User: The target is an HTH merR-type domain-containing protein.

Target sequence: MRHTATDLSHHLYRIGELARISGISPRTIDYYTGLGLLSPVKRSGGNYRLYNDETLERIRRIEQLKAQKFTLEEIRDQFSALNKVTPSEHVSRKLADLHTHLSQLEREVKELEPVLEQLKPLQAKRLFQAITPQTAAVVEALLLLLNKSNLM

Starting binder: QSEDFRFNFRALIRIIAFMLRLREKASGGDGSSRLSEAFRELIERIENKAKSDSESSREALAEFIRAAAELFFGL

Modelled complex:
């Protein structure tokens, strides 16, 4: 016995199914779609949207970033560069943007390293949370370059 | 392929190492030392493999990227 349709093709969800699995309301999914944070895989001739497992992972990521106090606009900017160009053009542009961003973040880290031992636990937590989204964006882009689809 | 790994990887390692120290500090410095030790060992392996050859370097970098992704997805 082997895995078939689920393993060979993406399972497709209507908005109600996606809402149940992801734990957010259908209105929130529709709102995220309208903002460009989520993209339906296709529309049926019946005028309903279908989403895939990548959408589910993206919702989890959006909710994680919201919990870290990022605005939806900031989250959208992180995602939009990954989805709108050919793979090679997308990768090159994304790397150039992230390289610049990473260099700026490295400079800030160098300034903070001497005071690391003086930080109190709450200060350290807040700083970790402030740095996390930009670093995560770089890591996600690098995973795409490695051309691996790992369950995380 | 080699263009992909000309990215400023040293900067990324520095940032991740700093974030691991922040996480330890945030938790009081005791309970997360196992995670920081695992990452320290991984960084050491990357540096050793980078001296060896380019194929070993890419494998080590891939391991590092996956481990960093686990950090940010709550593992």
């Amino acid at each position: 016995m082997r895995h078939t349709a689920t393993d060979l093709s993406h399972h497709l969800y209507r908005i109600g199914e996606l809402a149940r699995i992801s734990g957010i309301s259908p209105r929130t999914i529709d709102y995220y779609t309208g903002l460009g944070l989520l993209s339906p895989v296709k529309r049926s001739g019946g005028n309903y949207r279908l989403y895939n497992d990548e959408t589910l992972e993206r919702i989890r990521r959006i909710e994680q970033l919201k919990a870290q106090k990022f605005t939806l606009e900031e989250i959208r900017d992180q995602f939009s560069a990954l989805n709108k160009v050919t793979p090679s053009e997308h990768v090159s542009r994304k790397l150039a943007d992230l390289h610049t961003h990473l260099s700026q973040l490295e400079r800030e880290v160098k300034e903070l390293e001497p005071v690391l031992e003086q930080l109190k636990p709450l200060q350290a937590k807040r700083l970790f949370q402030a740095i996390t989204p930009q670093t995560a964006a770089v890591v996600e882009a690098l995973l795409l370059l490695l051309n691996k689809s790992n369950l995380m | 392929q080699s263009e992909d790994f000309r990215f400023n990887f040293r900067a990324l390692i520095r940032i991740i190492a700093f974030m691991l120290r922040l996480r330890e500090k945030a938790s009081g410095g005791d309970g997360s030392s196992r995670l920081s030790e695992a990452f320290r060992e991984l960084i050491e392996r990357i540096e050793n493999k980078a001296k060896s050859d380019s194929e070993s370097s890419r494998e080590a970098l891939a391991e590092f990227i996956r481990a960093a992704a686990e950090l940010f997805f709550g593992l």

All structures and binding outcomes here are computed predictions, not measurements.

The first design changes binder Leu22 to Phe, Ala62 to Phe and Ala69 to Gln. What happens?

Reply: Leu22 starts against target Leu116, Ala124, Leu127 and Phe128, Ala62 against Leu146, and Ala69 against Leu143. Predicted affinity decreases sharply, with no reliable pose. Three larger side chains may crowd the interface, so the start remains the current lead.

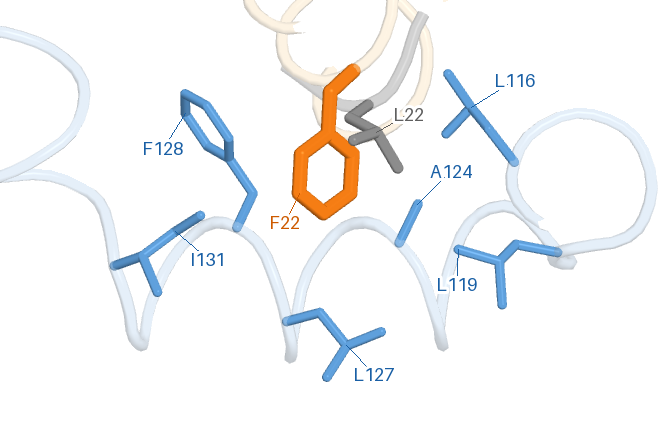
Leu22 to Phe near target Leu116 and Phe128, with old side chains gray, new ones orange and target residues blue. In every panel, a dashed line is a polar contact in that particular model; the description keeps to bonds found in a majority of the models.

User: What about Arg14 to Glu, Phe18 to Trp and Phe72 to Thr?

Reply: Arg14 forms a salt bridge with target Glu113, Phe18 lies along Val109, Leu112, Glu113, Leu116, Leu127 and Ile131, and Phe72 has no stable contact. The design is a poorer predicted binder. The pose shifts, Trp18 loses Glu113, Leu127 and Ile131, and Glu14 trades the bridge for probable repulsion from target Glu106.

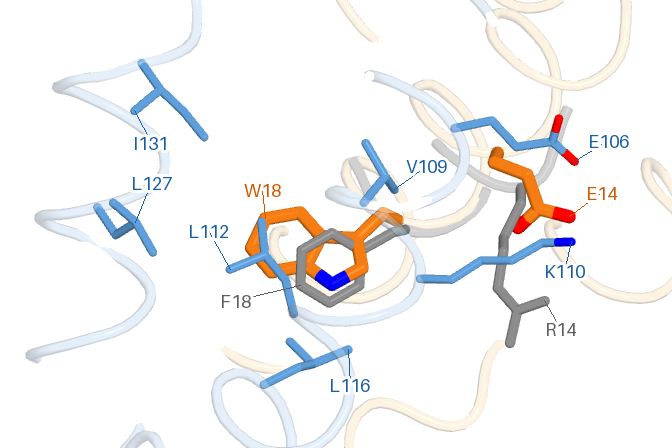
Phe18 to Trp and Arg14 to Glu near target Glu106, Val109 and Leu112.

User: And Asn8 to Leu, Ile65 to Leu and Ala68 to Val?

Reply: Ile65 contacts target Leu142, Leu143 and Leu146, while Asn8 and Ala68 only graze the target. Predicted affinity increases, making this the current lead. Leu65 exchanges Leu146 for Val139, and the other two remain peripheral. Leucine may fit this hydrophobic patch better, though its effect is not isolated.

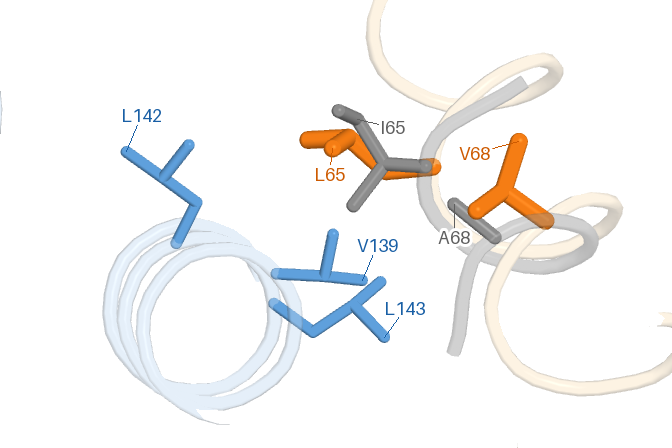
Ile65 to Leu and Ala68 to Val, overlaid by target Val139, Leu142 and Leu143.

User: How do Leu65 to Trp and Val68 to Glu fare?

Reply: Leu65 rests on target Val139, Leu142 and Leu143, and Val68 brushes Val139. The pair is computed to be highly unfavorable, and the binder cannot be placed confidently. Bulk and charge may both suit this nonpolar patch poorly.

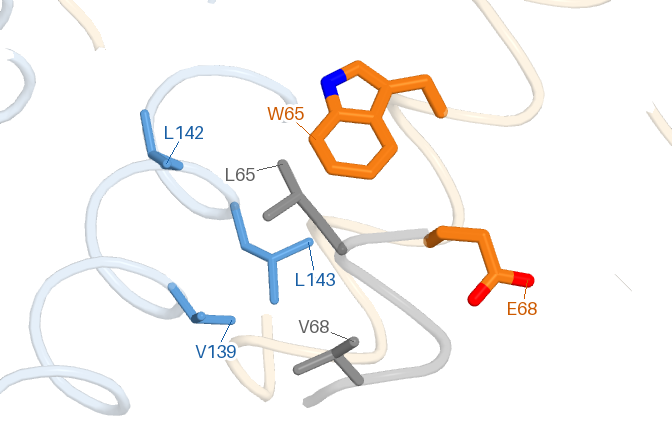
Leu65 to Trp and Val68 to Glu, overlaid by target Val139, Leu142 and Leu143.

User: What about Leu65 to Phe, Val68 to Leu and Leu75 to Glu?

Reply: The first two sit at that same patch, and Leu75 touches target Glu140. This design comes out behind in the prediction. Phe65 reaches Leu146 but loses Val139, while the other two make no lasting contact. An aromatic ring may fit position 65 less well.

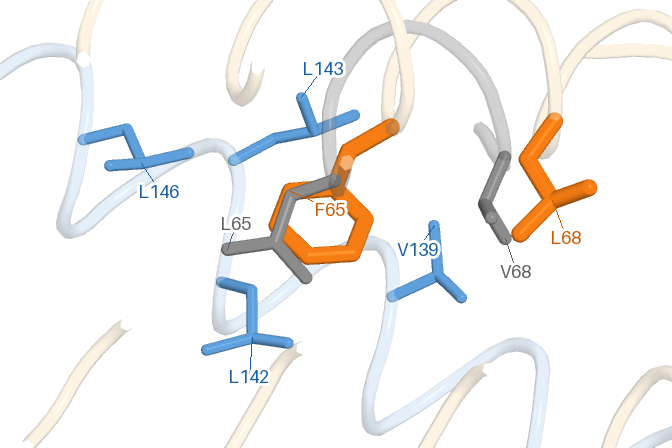
Leu65 to Phe and Val68 to Leu near target Val139 and Leu146.

User: And Asp4 to Ser, Phe7 to Asn and Arg10 to Tyr?

Reply: Asp4 touches target Ala81, Phe7 contacts His99 and Ser103, and Arg10 skims Glu106. Predicted affinity is essentially unchanged, and the current lead stays. The new residues hardly engage the target, suggesting that this end of the first helix contributes little.

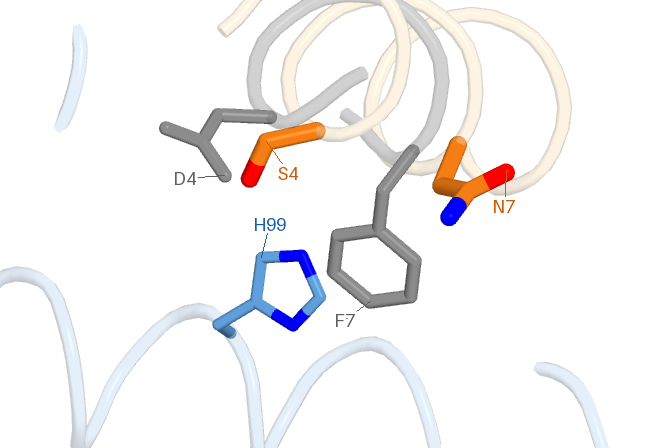
Asp4 to Ser and Phe7 to Asn, overlaid near target His99.

User: What follows from Asp4 to Met, Leu22 to Phe and Leu75 to Tyr?

Reply: Asp4 meets target Ala81, Leu22 the pocket around Leu127, and Leu75 Glu140. The result is far inferior by the score, without a dependable pose. Phe22 recurs from the first design, which makes crowding there a plausible cause.

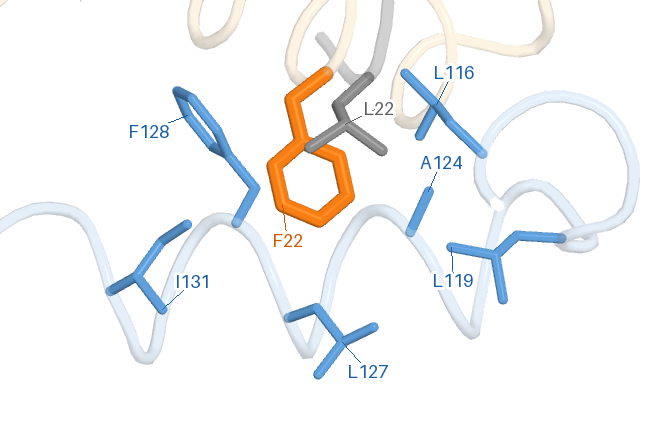
Leu22 to Phe among target Leu116, Ala124, Leu127 and Phe128.

User: What about Phe5 to Ile, Met19 to Ile and Ala69 to Arg?

Reply: Phe5 has no persistent contact, Met19 sits on target Phe128, Ile131, Thr132 and Thr135, and Ala69 grazes Val139 and Leu143. This is a better predicted binder and becomes the current lead. Ile5 stays clear of the target, Ile19 keeps the same partners, and Arg69 lies against Leu143 while pairing with Glu140. That new salt bridge plausibly helps.

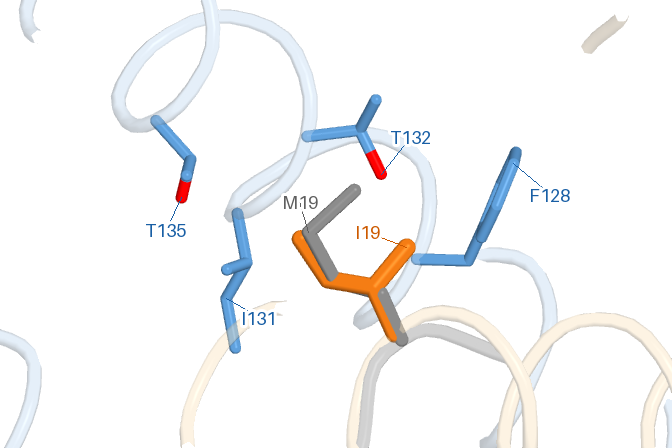
Met19 to Ile against target Phe128, Ile131, Thr132 and Thr135.

User: And Ala11 to Arg, Leu22 to Phe and Ala62 to Ile?

Reply: Ala11 faces target Leu102 and Glu106, Leu22 occupies its pocket, and Ala62 lightly touches Leu143 and Leu146. Predicted affinity decreases steeply. Arg11 gains hydrogen bonds and a bridge to Glu106, but binder Arg10 loses its own. Ile62 contacts Leu146, while Phe22 gains Leu112 and Leu119 and loses Phe128. The added bulk may disturb the fit despite the new contacts.

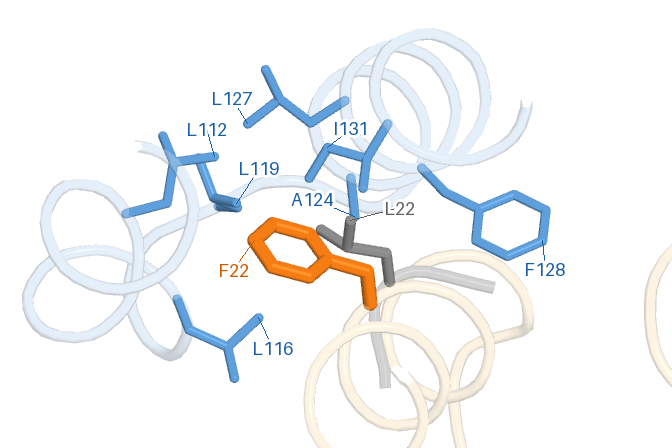
Leu22 to Phe near target Leu112, Leu119 and Phe128.

User: How about Leu61 to Glu, Leu65 to Phe and Arg66 to Met?

Reply: Leu61 covers target Leu146, Leu65 holds the Val139 patch, and Arg66 brushes Leu143. The design falls far behind in the prediction, leaving the pose uncertain. A charge beside Leu146 probably compounds an awkward ring at 65.

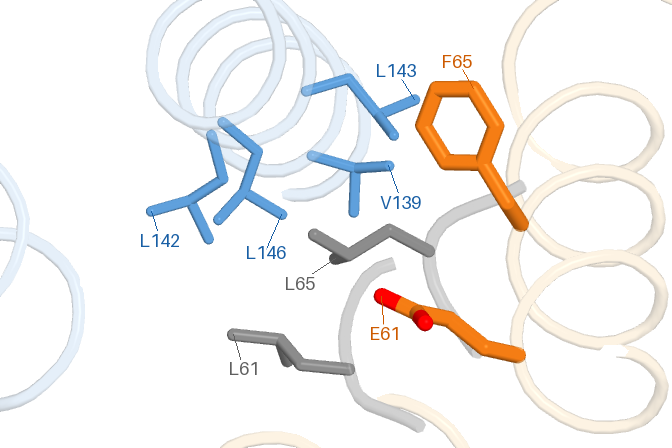
Leu65 to Phe and Leu61 to Glu, overlaid near target Leu142 and Leu146.

User: What do Arg21 to Trp and Arg58 to Lys do?

Reply: Arg21 leans on target Leu116, and Arg58 hydrogen-bonds to Asn150 and the backbone of Leu146 and Ser149. The change is computed to be strongly unfavorable, and no trustworthy pose emerges. Lysine may not reproduce arginine's network, or Trp21 may fit badly.

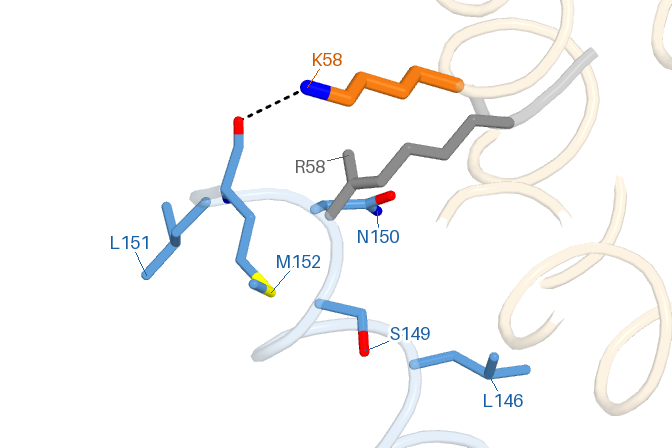
Arg58 to Lys beside target Leu146, Ser149 and Asn150.

User: And Arg23 to Trp with Phe72 to Leu?

Reply: Arg23 touches target Phe128, and Phe72 now contacts Thr132, Thr135 and Ala136. The design is superior by the score and takes over as the current lead. Trp23 keeps Phe128, while Leu72 retains Thr135 and Ala136. Aromatic packing at 23 may help, but the contacts alone do not explain the gain.

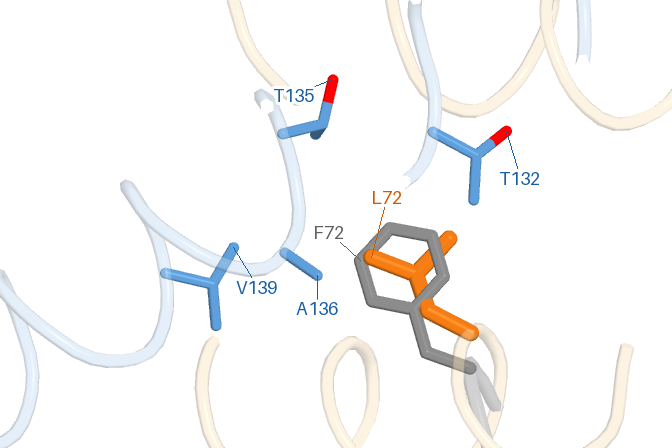
Phe72 to Leu near target Thr132, Thr135 and Ala136.

User: What about Arg21 to Gln and Ala26 to Lys?

Reply: Arg21 contacts target Leu116 and bridges to Glu117, while Ala26 sits against Ala124 and Lys125. Predicted affinity decreases greatly, with no convincing pose. Glutamine cannot form the salt bridge, and Lys26 may crowd or repel Lys125.

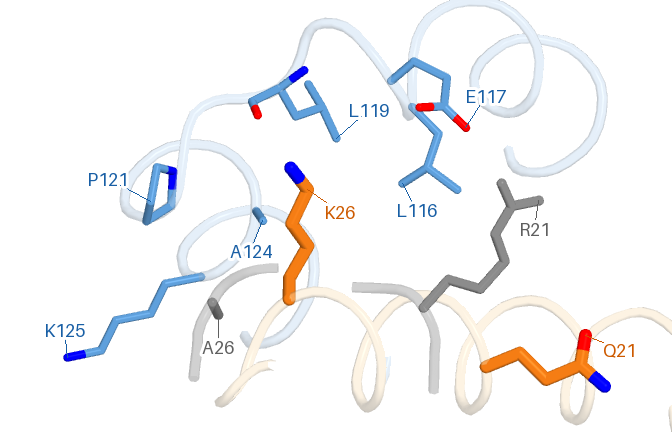
Ala26 to Lys and Arg21 to Gln, overlaid near target Glu117 and Lys125.

User: And Ala11 to Asp, Ala26 to Glu and Leu75 to Ile?

Reply: Ala11 meets target Leu102 and Glu106, Ala26 meets Ala124 and Lys125, and Leu75 now touches Phe128. This is a much poorer predicted binder. Asp11 brings like charge near Glu106, Glu26 gains no bridge to Lys125, and Ile75 loses contact. Both alanine sites may prefer small, neutral residues.

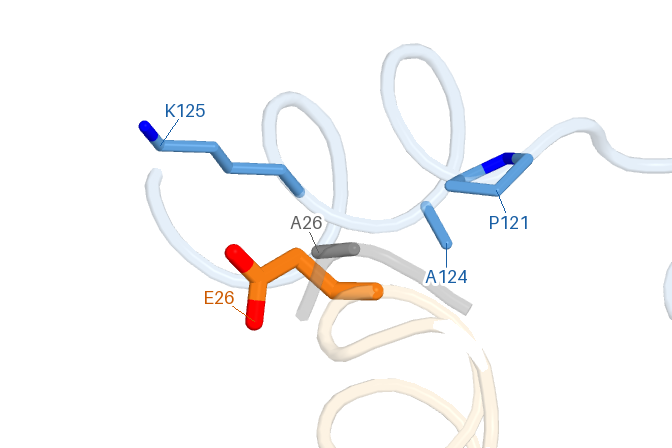
Ala26 to Glu beside target Ala124 and Lys125.

User: How do Leu12 to Phe and Ile19 to Met compare?

Reply: Leu12 touches target Leu102, and Ile19 spans Phe128, Ile131, Thr132 and Thr135. The design is markedly inferior by the score. Met19 keeps those partners, and Phe12 adds Thr135, Val138, Val139 and Leu142, but the bridge from binder Arg10 to target Glu106 disappears. Since earlier leads tolerate Met19, the ring wedging into the interface is the likelier cause.

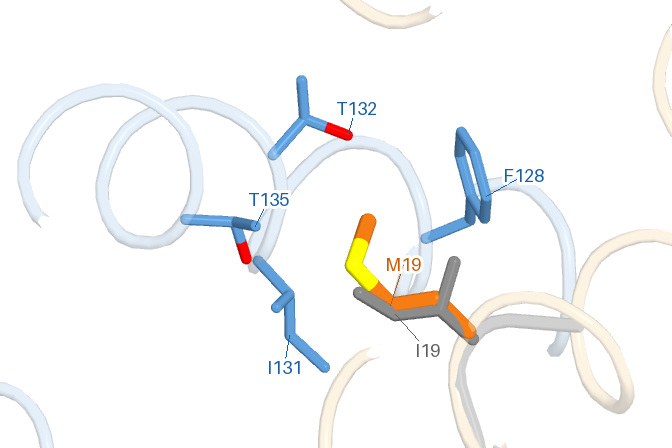
Ile19 to Met against target Phe128, Ile131 and Thr135.

User: What about Leu22 to Met and Arg69 to Asn?

Reply: Leu22 contacts target Ala124, Leu127 and Phe128, while Arg69 holds Glu140 and Leu143. The pair comes out far behind in the prediction. Met22 moves from Phe128 toward Leu116 and Leu119, and Asn69 touches only Val139. The lost salt bridge and altered packing may both contribute.

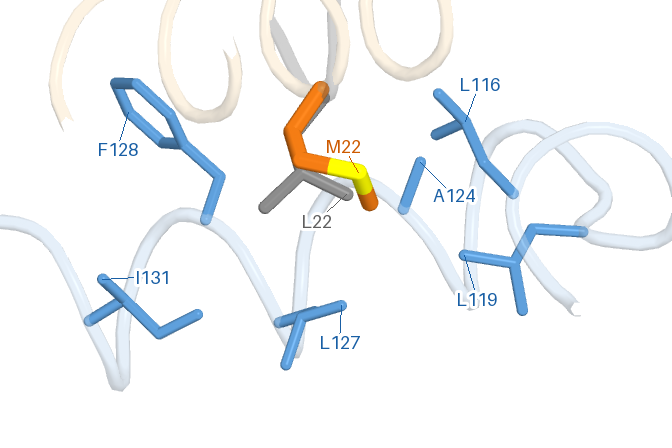
Leu22 to Met near target Leu116, Leu119 and Phe128.

User: Which design is best overall, and what does this target want?

Reply: The design that adds Trp23 and Leu72 is best, and it also carries Ile5, Leu8, Ile19, Leu65, Val68 and Arg69. It is a far better predicted binder than the start, with a confidently modelled interface.

Final binder: QSEDIRFLFRALIRIIAFILRLWEKASGGDGSSRLSEAFRELIERIENKAKSDSESSREALAEFLRAVRELLFGL

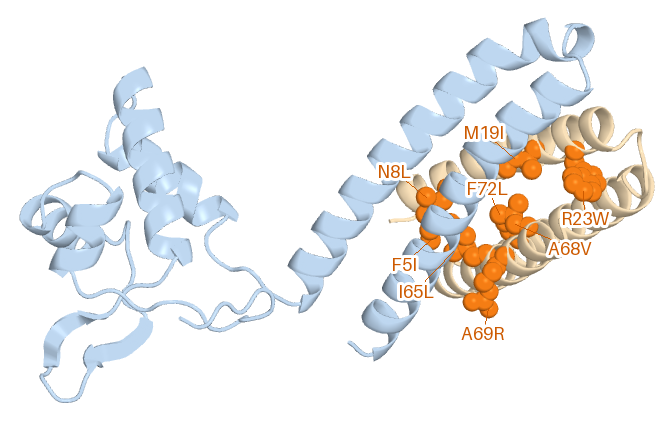
The final complex, with the target pale blue, the binder pale orange and changed side chains as orange spheres.

The predictions favor a closely fitted hydrophobic face, though replacements come in groups and individual roles are inferred. On the binder's first helix, Leu12, Ile15, Phe18, Ile19, Leu22 and Trp23 cover the target from Leu102 to Thr135, with small alanines at 11 and 26. On the third, Leu61, Leu65 and Leu72 cover Thr135 to Leu146.

Around that face, the predictions favor arginines at 14, 21 and 69, pairing with target Glu113, Glu117 and Glu140, and keeping Arg58 near Leu146. They disfavor aromatic rings at 12, 22 and 65, a larger ring at 18, and charges at 11, 26, 61 and 68. Extra contacts alone do not make a better predicted binder.